The target was the ABC transporter ATPase from Saprospiraceae bacterium.

Target sequence: MKFKDLEGFAPDSKVWVFVANRKLINSEVEKIRQRLKDFCVKWVSHSDKLKAEGFVVDDVLILLAVDNKMYSASGCSIDSAMRFIQELEREFNVELLDRQNFAYVSEGKSELVRKSDLRQKMSNGEISGSTLFYNPLVSNFQELQSDFLKPMDSFWMKNMV

Starting minibinder: QRSLSEILKEDFRILLEEADDDDDDDDNVKEYLEYLEQNLIFAAYAERRNADDDDDDDDDDAERYREYLRQAEEDIDELRRMFEEALRRRQ

Backbone model:
């Protein structure tokens, strides 16, 4: 998966992944994309040396990125990003801060599973060790490019089963 | 009924017992610890009170936010001690 709008971001640009507890419908995705655009403009408005972008990946997760290597601005704090995510949660009646939900790819579509349901889905064959999962721990642009979508048994998520 | 921190600590205790038996992939277990730490941090953010249009105590919101994070850091320190103790036992 390529994030073309992040071309030119430093490899250590900060990244946050927020997995939804349900799939978003198309009208919600479009509204959230606009809210992300507006938020990122405001989030970095105090310096023309800062860049930020927000993404809705398929219909299952939100990703924020900020390149603040040259400027340590309080306006780009994780706190302000979290407040924004909570506004989305309220507006769309969705949970985005619950780290118990995971996104994976099945038959070319992104799907969601709660941690407590993983063993059941593995036992019935819907998920296997080779199933590609989005890694919610990616925290910078370099990891986003190399570590974002991986087979479940190839990284730390194998410990959840 | 059980708190998130209790659930995560039990989950990690079980993992650490099984990892002692099978291999020395400390990097993989350390990444799982990072996932548990994120669980606690994000839960702290989720518990803080949202600001709304009638902000009558901005200082109180900031203090509640810091208290939620402080609680999360205490639980994270315990998880880290569990990991360090497991590593020490393998020597």
């Amino acid at each position: 998966m390529k994030f073309k709008d992040l071309e030119g971001f430093a490899p250590d640009s900060k990244v946050w992944v927020f997995v939804a507890n349900r799939k978003l419908i198309n009208s919600e995705v479009e509204k959230i994309r606009q809210r992300l655009k507006d938020f990122c403009v405001k989030w970095v408005s105090h310096s023309d040396k800062l860049k930020a972008e927000g993404f809705v990946v398929d219909d299952v997760l939100i990703l924020l990125a900020v390149d603040n290597k040259m400027y340590s601005a309080s306006g780009c704090s994780i706190d302000s990003a979290m407040r924004f995510i909570q506004e989305l949660e309220r507006e769309f009646n969705v949970e985005l801060l619950d780290r118990q939900n995971f996104a994976y790819v099945s038959e070319g579509k992104s799907e969601l599973v709660r941690k407590s349901d993983l063993r059941q889905k593995m036992s019935n064959g819907e998920i296997s060790g080779s199933t590609l999962f989005y890694n919610p721990l990616v925290s910078n642009f370099q990891e986003l490019q190399s570590d974002f979508l991986k087979p479940m048994d190839s990284f730390w998520m194998k410990n959840m089963v | 009924q059980r708190s998130l921190s209790e659930i995560l600590k039990e989950d990690f205790r079980i993992l650490l017992e099984e990892a002692d038996d099978d291999d020395d992939d400390d990097d993989n277990v350390k990444e799982y610890l990072e996932y548990l730490e994120q669980n606690l941090i994000f839960a702290a953010y989720a518990e803080r009170r949202n600001a709304d249009d009638d902000d009558d105590d901005d200082d109180d919101d900031a203090e509640r936010y810091r208290e939620y994070l402080r609680q999360a850091e205490e639980d994270i320190d315990e998880l880290r001690r569990m990991f360090e103790e497991a590593l020490r036992r393998r020597q």

Every structure and binding outcome here comes from computer prediction, not from measurement.

The first mutant was F42G/Y45N. The binder's Phe42 had rested against the target's Phe18, Met82, Leu97 and Arg99, while Tyr45 lay on Ile78, Asp79 and Met82 and made a backbone hydrogen bond to Gln86. Predicted affinity fell sharply, and the binder could not be placed reliably. Removing both rings probably left a greasy patch uncovered, so the starting design remained the running best.

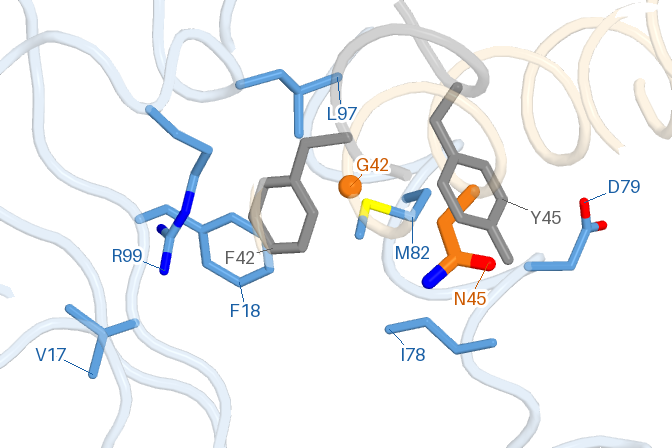
F42G/Y45N overlaid on the earlier pose near Phe18, Met82 and Leu97, with old side chains gray, new ones orange and target residues blue. Dashes in these pictures mark polar contacts in a single prediction; the text follows the consensus of the predictions, so the two can differ.

In N39E/N50R, the binder's Asn39 had touched target Arg99 and hydrogen-bonded to Gln100, while Asn50 had no steady partner. The modelled interface deteriorated badly. Glu39 gained a salt bridge to target Lys115, but binder Asp11 and Tyr32 lost their bonds to that lysine, and neither position 39 nor Tyr35 bonded to Gln100 any longer. Either substitution could have been responsible.

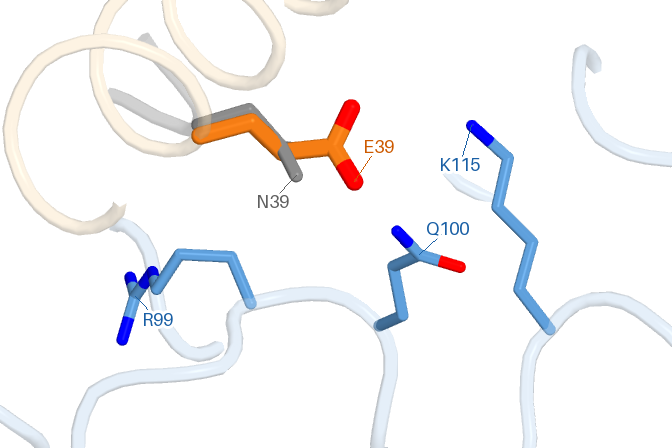
N39E with target Arg99, Gln100 and Lys115.

F42L/Y65F changed the ring on the target's Phe18 patch, along with a tyrosine that grazed target Asp79. This mutant was predicted to bind far more weakly. Leu42 still reached Met82 and Arg99 but missed Phe18 and Leu97, while Phe65 grazed Asp79 as before. Leucine was probably too small for the patch.

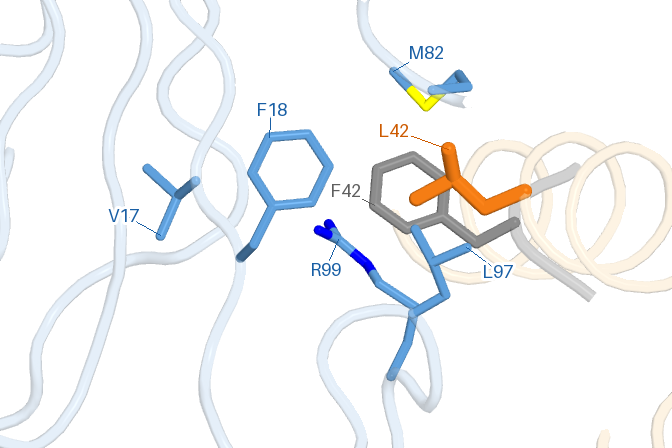
F42L beside target Phe18, Met82, Leu97 and Arg99.

Next came L8S/Y35K/N50H. Binder Leu8 had only brushed target Gln100, and Asn50 had no lasting contact. Tyr35, however, lay against the target's Arg99, Phe102, Leu137, Trp156 and Met160, hydrogen-bonding to Gln100 and the Arg99 backbone. The substitutions were expected to hurt greatly, and no trustworthy complex emerged. A likely cause was putting charged lysine into a largely hydrophobic site.

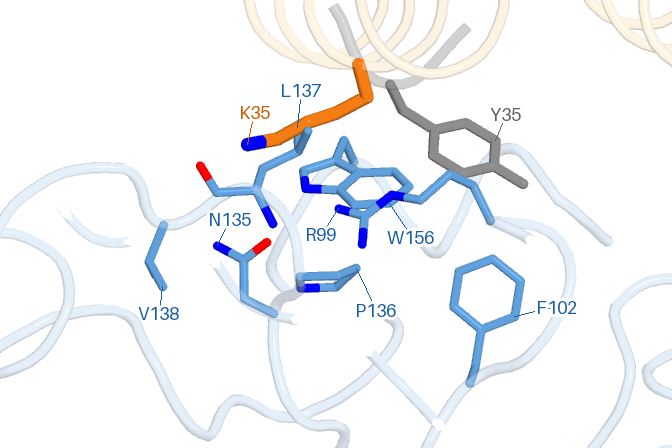
Y35K overlaid on the earlier pose, with target Arg99, Phe102, Leu137 and Trp156.

Q38N/A46S altered the binder's Gln38, which hydrogen-bonded to target Arg99 and touched Leu137, and Ala46, which sat on Leu97. Predicted affinity dropped steeply, leaving the pose uncertain. Serine may have suited the leucine surface poorly, and both new residues favor helices less than the old ones.

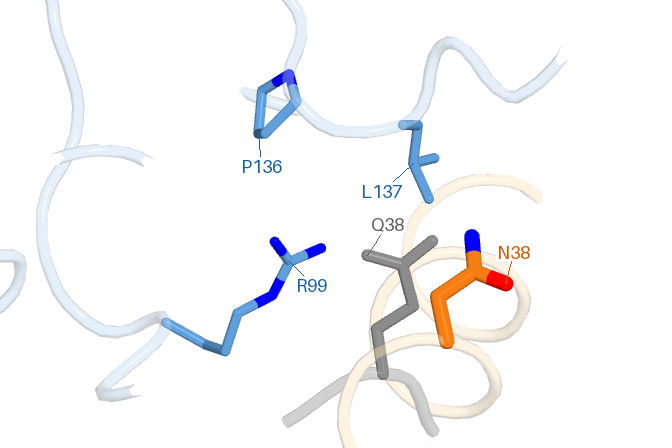
Q38N near target Arg99 and Leu137.

D25Y/Y35D replaced an aspartate that skimmed target Lys158 and the tyrosine nestled by Phe102 and Trp156. The modelled interface became much worse, with no dependable placement. Aspartate at 35 would be both short and costly to bury, making it the likelier culprit.

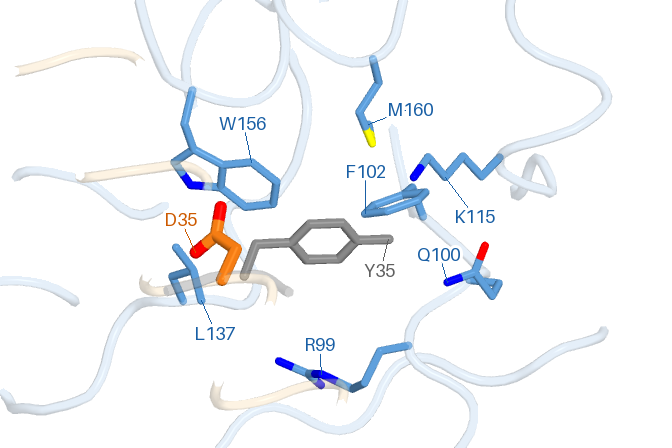
Y35D overlaid on the earlier pose among target Phe102, Leu137, Trp156 and Met160.

L4I/N50D involved binder residues with no steady hold on the target. Binding was predicted to be much weaker. The new residues made no lasting contacts either, yet binder Tyr35 lost touch with target Arg99, Gln100 and Leu137. The contacts did not explain how the effect spread.

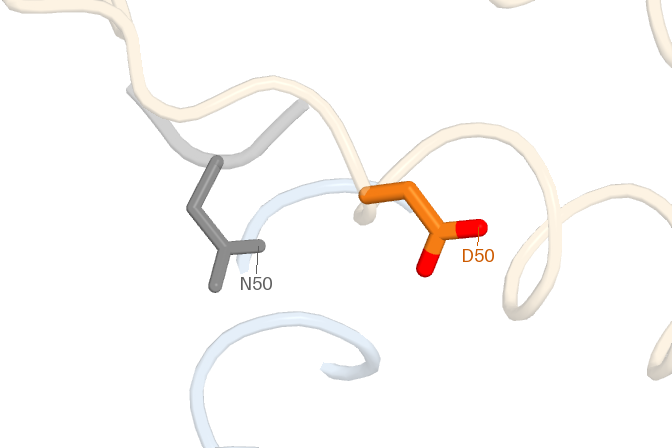
N50D with the old binder overlaid on the new pose and no target residue close enough to draw.

In D11E/D24K/N39E, binder Asp11 had formed a salt bridge with target Lys115, Asp24 had no regular partner, and Asn39 had contacted Arg99 and Gln100. Predicted affinity increased, and this mutant became the running best. Glu11 and Glu39 both paired with Lys115, and Glu39 kept the Gln100 hydrogen bond, although Tyr32 lost its bond to Lys115 and Tyr35 its bond to Gln100. The longer acid at 11 may have let the glutamates share the lysine. N39E had fared badly alongside N50R, so its companions evidently mattered.

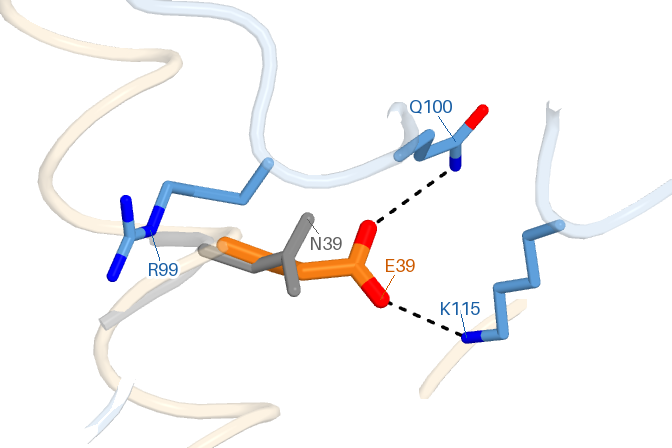
N39E alongside target Arg99, Gln100 and Lys115.

On that background came L15F/Y35F/Q38R. Binder Leu15 had touched target Asn159, while Tyr35 and Gln38 both hydrogen-bonded to Arg99. The combination was expected to hurt severely, and it yielded no reliable pose. Phenylalanine lacks the hydroxyl that could bond to the Arg99 backbone, and Arg38 would bring like charges together, but neither effect was isolated.

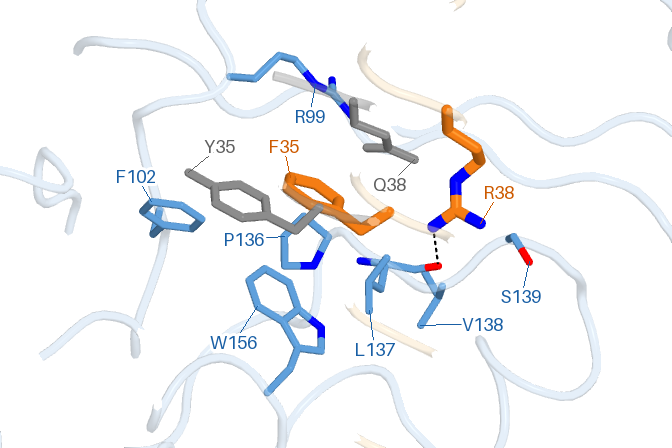
Y35F and Q38R with target Arg99, Phe102, Leu137 and Trp156.

E31N/Y45E/D59R changed the binder's Glu31, which leaned on target Trp156, Tyr45, which met Met82 and Gln86, and Asp59, which had no steady contact. A large decrease in predicted affinity followed, without a convincing complex. Glu45 would cover Met82 poorly and might be repelled by nearby Asp79.

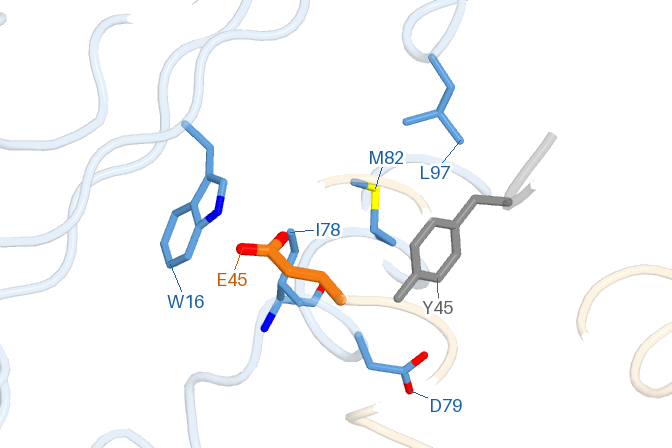
Y45E overlaid on the earlier pose near target Ile78, Asp79 and Met82.

Before N28R/R49K, binder Asn28 had hydrogen-bonded to target Asn159 and the Phe155 backbone, and Arg49 had paired with Glu89. The mutant was predicted to bind far more weakly, and its position was unresolved. A long, positive arginine may have been a poor substitute for a compact amide so near target Lys158.

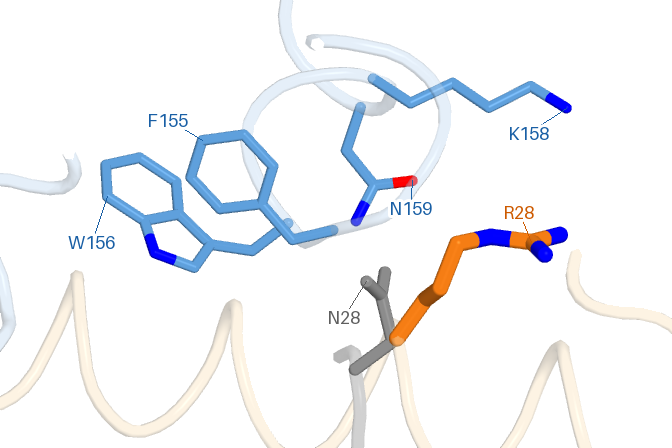
N28R beside target Phe155, Trp156, Lys158 and Asn159.

Y35V/F42M exchanged the binder's rings on the target's Trp156 and Phe18 patches. The modelled interface deteriorated drastically, and no pose could be trusted. Both replacements were hydrophobic, suggesting that greasiness without the size and shape of a ring was insufficient in at least one site.

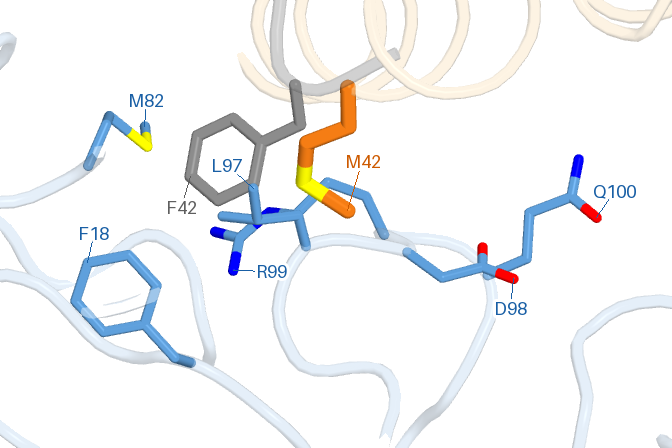
F42M overlaid on the earlier pose, with target Phe18, Met82, Leu97 and Arg99.

Q38S/D52I replaced the glutamine touching target Arg99 and Leu137, plus a binder loop aspartate with no steady contact. Tighter binding was predicted, and both substitutions joined the running best. Ser38 kept the Arg99 hydrogen bond but gave up Leu137, neighboring Glu39 settled against Gln100, and Ile52 found no lasting partner. A small hydroxyl side chain apparently sufficed at 38, though the gain could have come from either change.

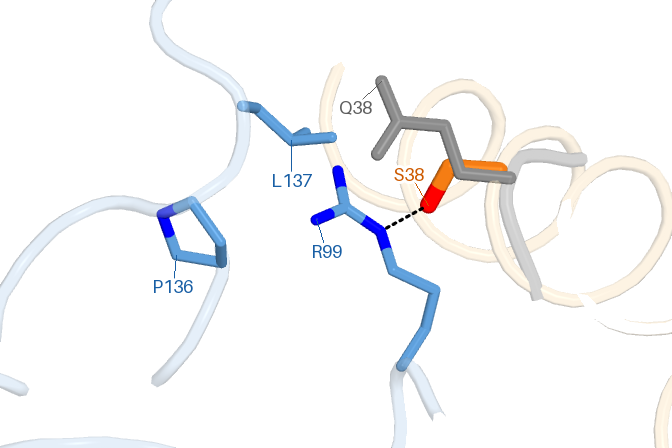
Q38S with target Arg99, Pro136 and Leu137.

In L36W/E39Q/Y65H, binder Leu36 had grazed target Lys115, Glu39 had formed a salt bridge with it, and Tyr65 now hydrogen-bonded to Asp79. Predicted affinity plunged, with no credible pose. Neutral glutamine cannot form that salt bridge, and bulky tryptophan may have crowded the same area.

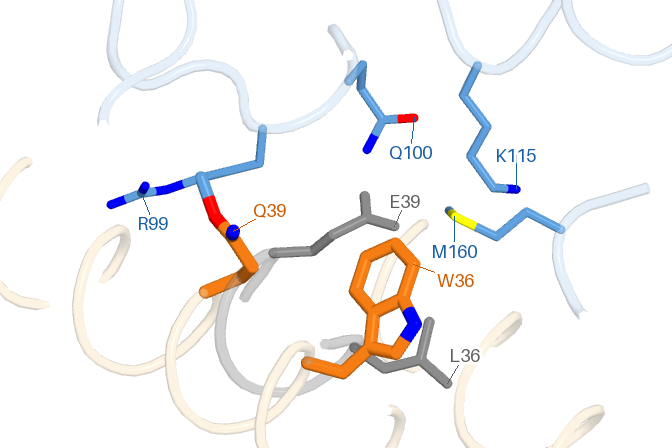
E39Q and L36W near target Arg99, Gln100, Lys115 and Met160.

L8A/Y32F/Y65F altered the binder's Leu8, which brushed target Lys115, Tyr32, which lay on Trp156, Asn159 and Met160, and Tyr65, the partner of Asp79. Predicted affinity was essentially unchanged, and the running best stood. Phe32 kept the same neighbors, Ala8 had none, Phe65 merely grazed Asp79, and Glu39 lost some packing on Gln100. Both tyrosine hydroxyls therefore seemed dispensable here.

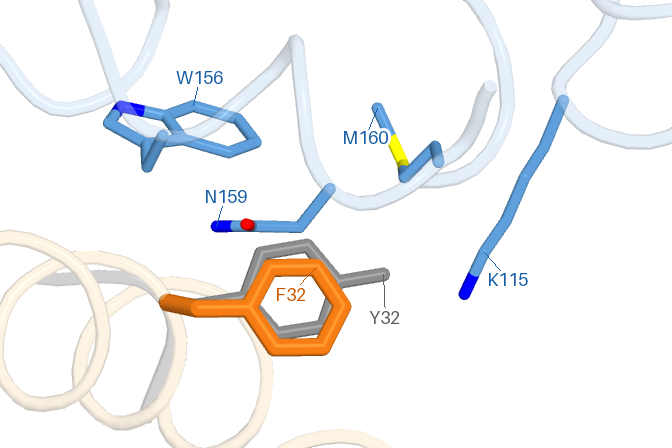
Y32F with target Lys115, Trp156, Asn159 and Met160.

For L8Q/L15N/R49L, binder Leu15 had rested on target Asn159, while Leu8 skimmed Lys115 and Arg49 now only skimmed Gln86, Glu89 and Arg90. The modelled interface worsened greatly. Asn15 bonded to the Asn159 backbone and Leu49 lay against Arg83 and Gln86, but binder Asn28 rearranged its contacts, Glu11 lost its Lys115 salt bridge, and Tyr45 lost its Gln86 bond. Polar replacements for leucines 8 and 15 may have unsettled the first helix.

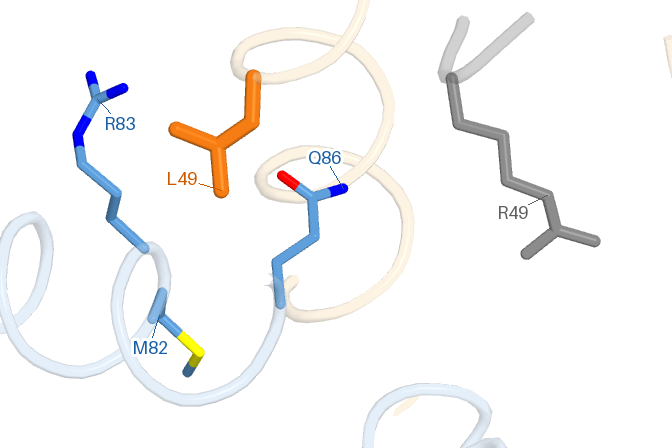
R49L near target Met82, Arg83 and Gln86, with the old binder overlaid on the new pose.

E18R/Y32F paired a binder glutamate lacking steady contacts with the tyrosine on target Trp156, Asn159 and Met160. Much weaker binding was predicted. Arg18 sat close to target Arg119, Phe32 slipped off Trp156, and Tyr35 and Glu39 lost packing on Arg99 and Gln100, respectively. Since Y32F had been tolerated before, repulsion between the arginines was the likelier cause.

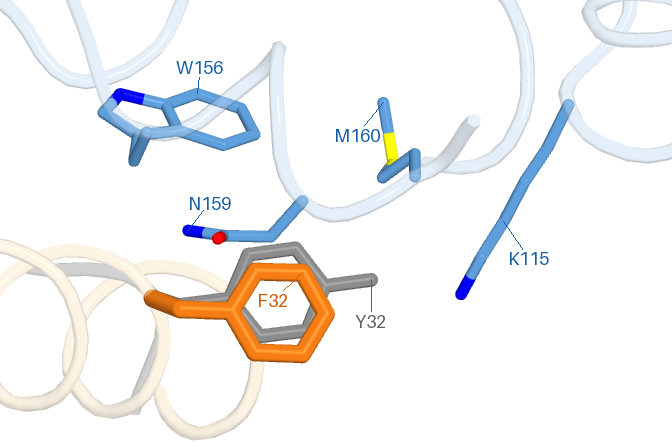
Y32F among target Lys115, Trp156, Asn159 and Met160.

Y32E/E39N/L69F changed that tyrosine, the glutamate at 39 bridging to target Lys115, and a leucine with no regular target contact. It was expected to hurt considerably, and the binder had no reliable placement. Putting an acid on a hydrophobic surface and removing a salt bridge both plausibly contributed.

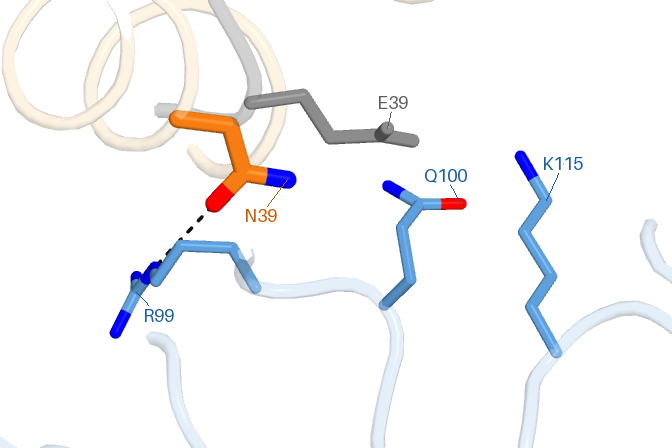
E39N beside target Arg99, Gln100 and Lys115.

The best design overall carried D11E/D24K/Q38S/N39E/D52I. Its interface was confidently modelled, and it was predicted to bind more tightly than the start.

Final sequence: QRSLSEILKEEFRILLEEADDDDKDDDNVKEYLEYLESELIFAAYAERRNAIDDDDDDDDDAERYREYLRQAEEDIDELRRMFEEALRRRQ

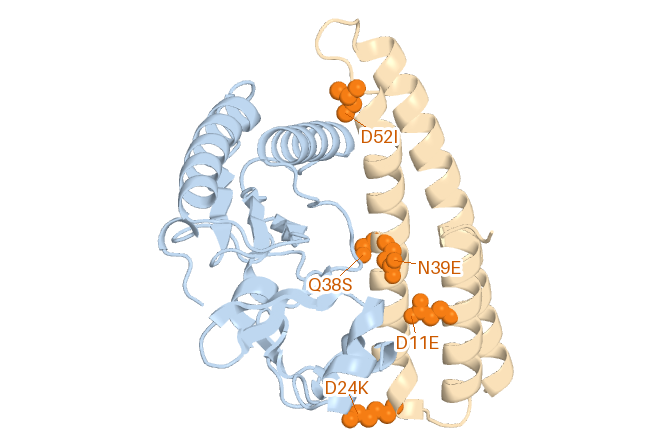
The final complex, with the target pale blue, the binder pale orange and side chains that differ from the start as orange spheres.

For this target, the predictions favor a row of aromatic residues along the binder's second helix: tyrosine or phenylalanine at 32 against Trp156 and Met160, Tyr35 against Phe102, Leu137 and Trp156, Phe42 on Phe18, Met82 and Leu97, and Tyr45 on Met82. Around those rings, they favor glutamates at 11 and 39 together facing target Lys115, a hydrogen-bonding serine at 38 beside Arg99, and keeping Leu15 and Asn28 by Asn159.

They disfavor shrinking the rings or replacing them with charges, neutralizing Glu39 in this design, and adding positive charge near the target's Arg99, Arg119 or Lys158. Even binder positions without steady contacts, such as Asn50, deserve care. Because every mutant combined substitutions, these preferences remain inferences from the modelled complexes.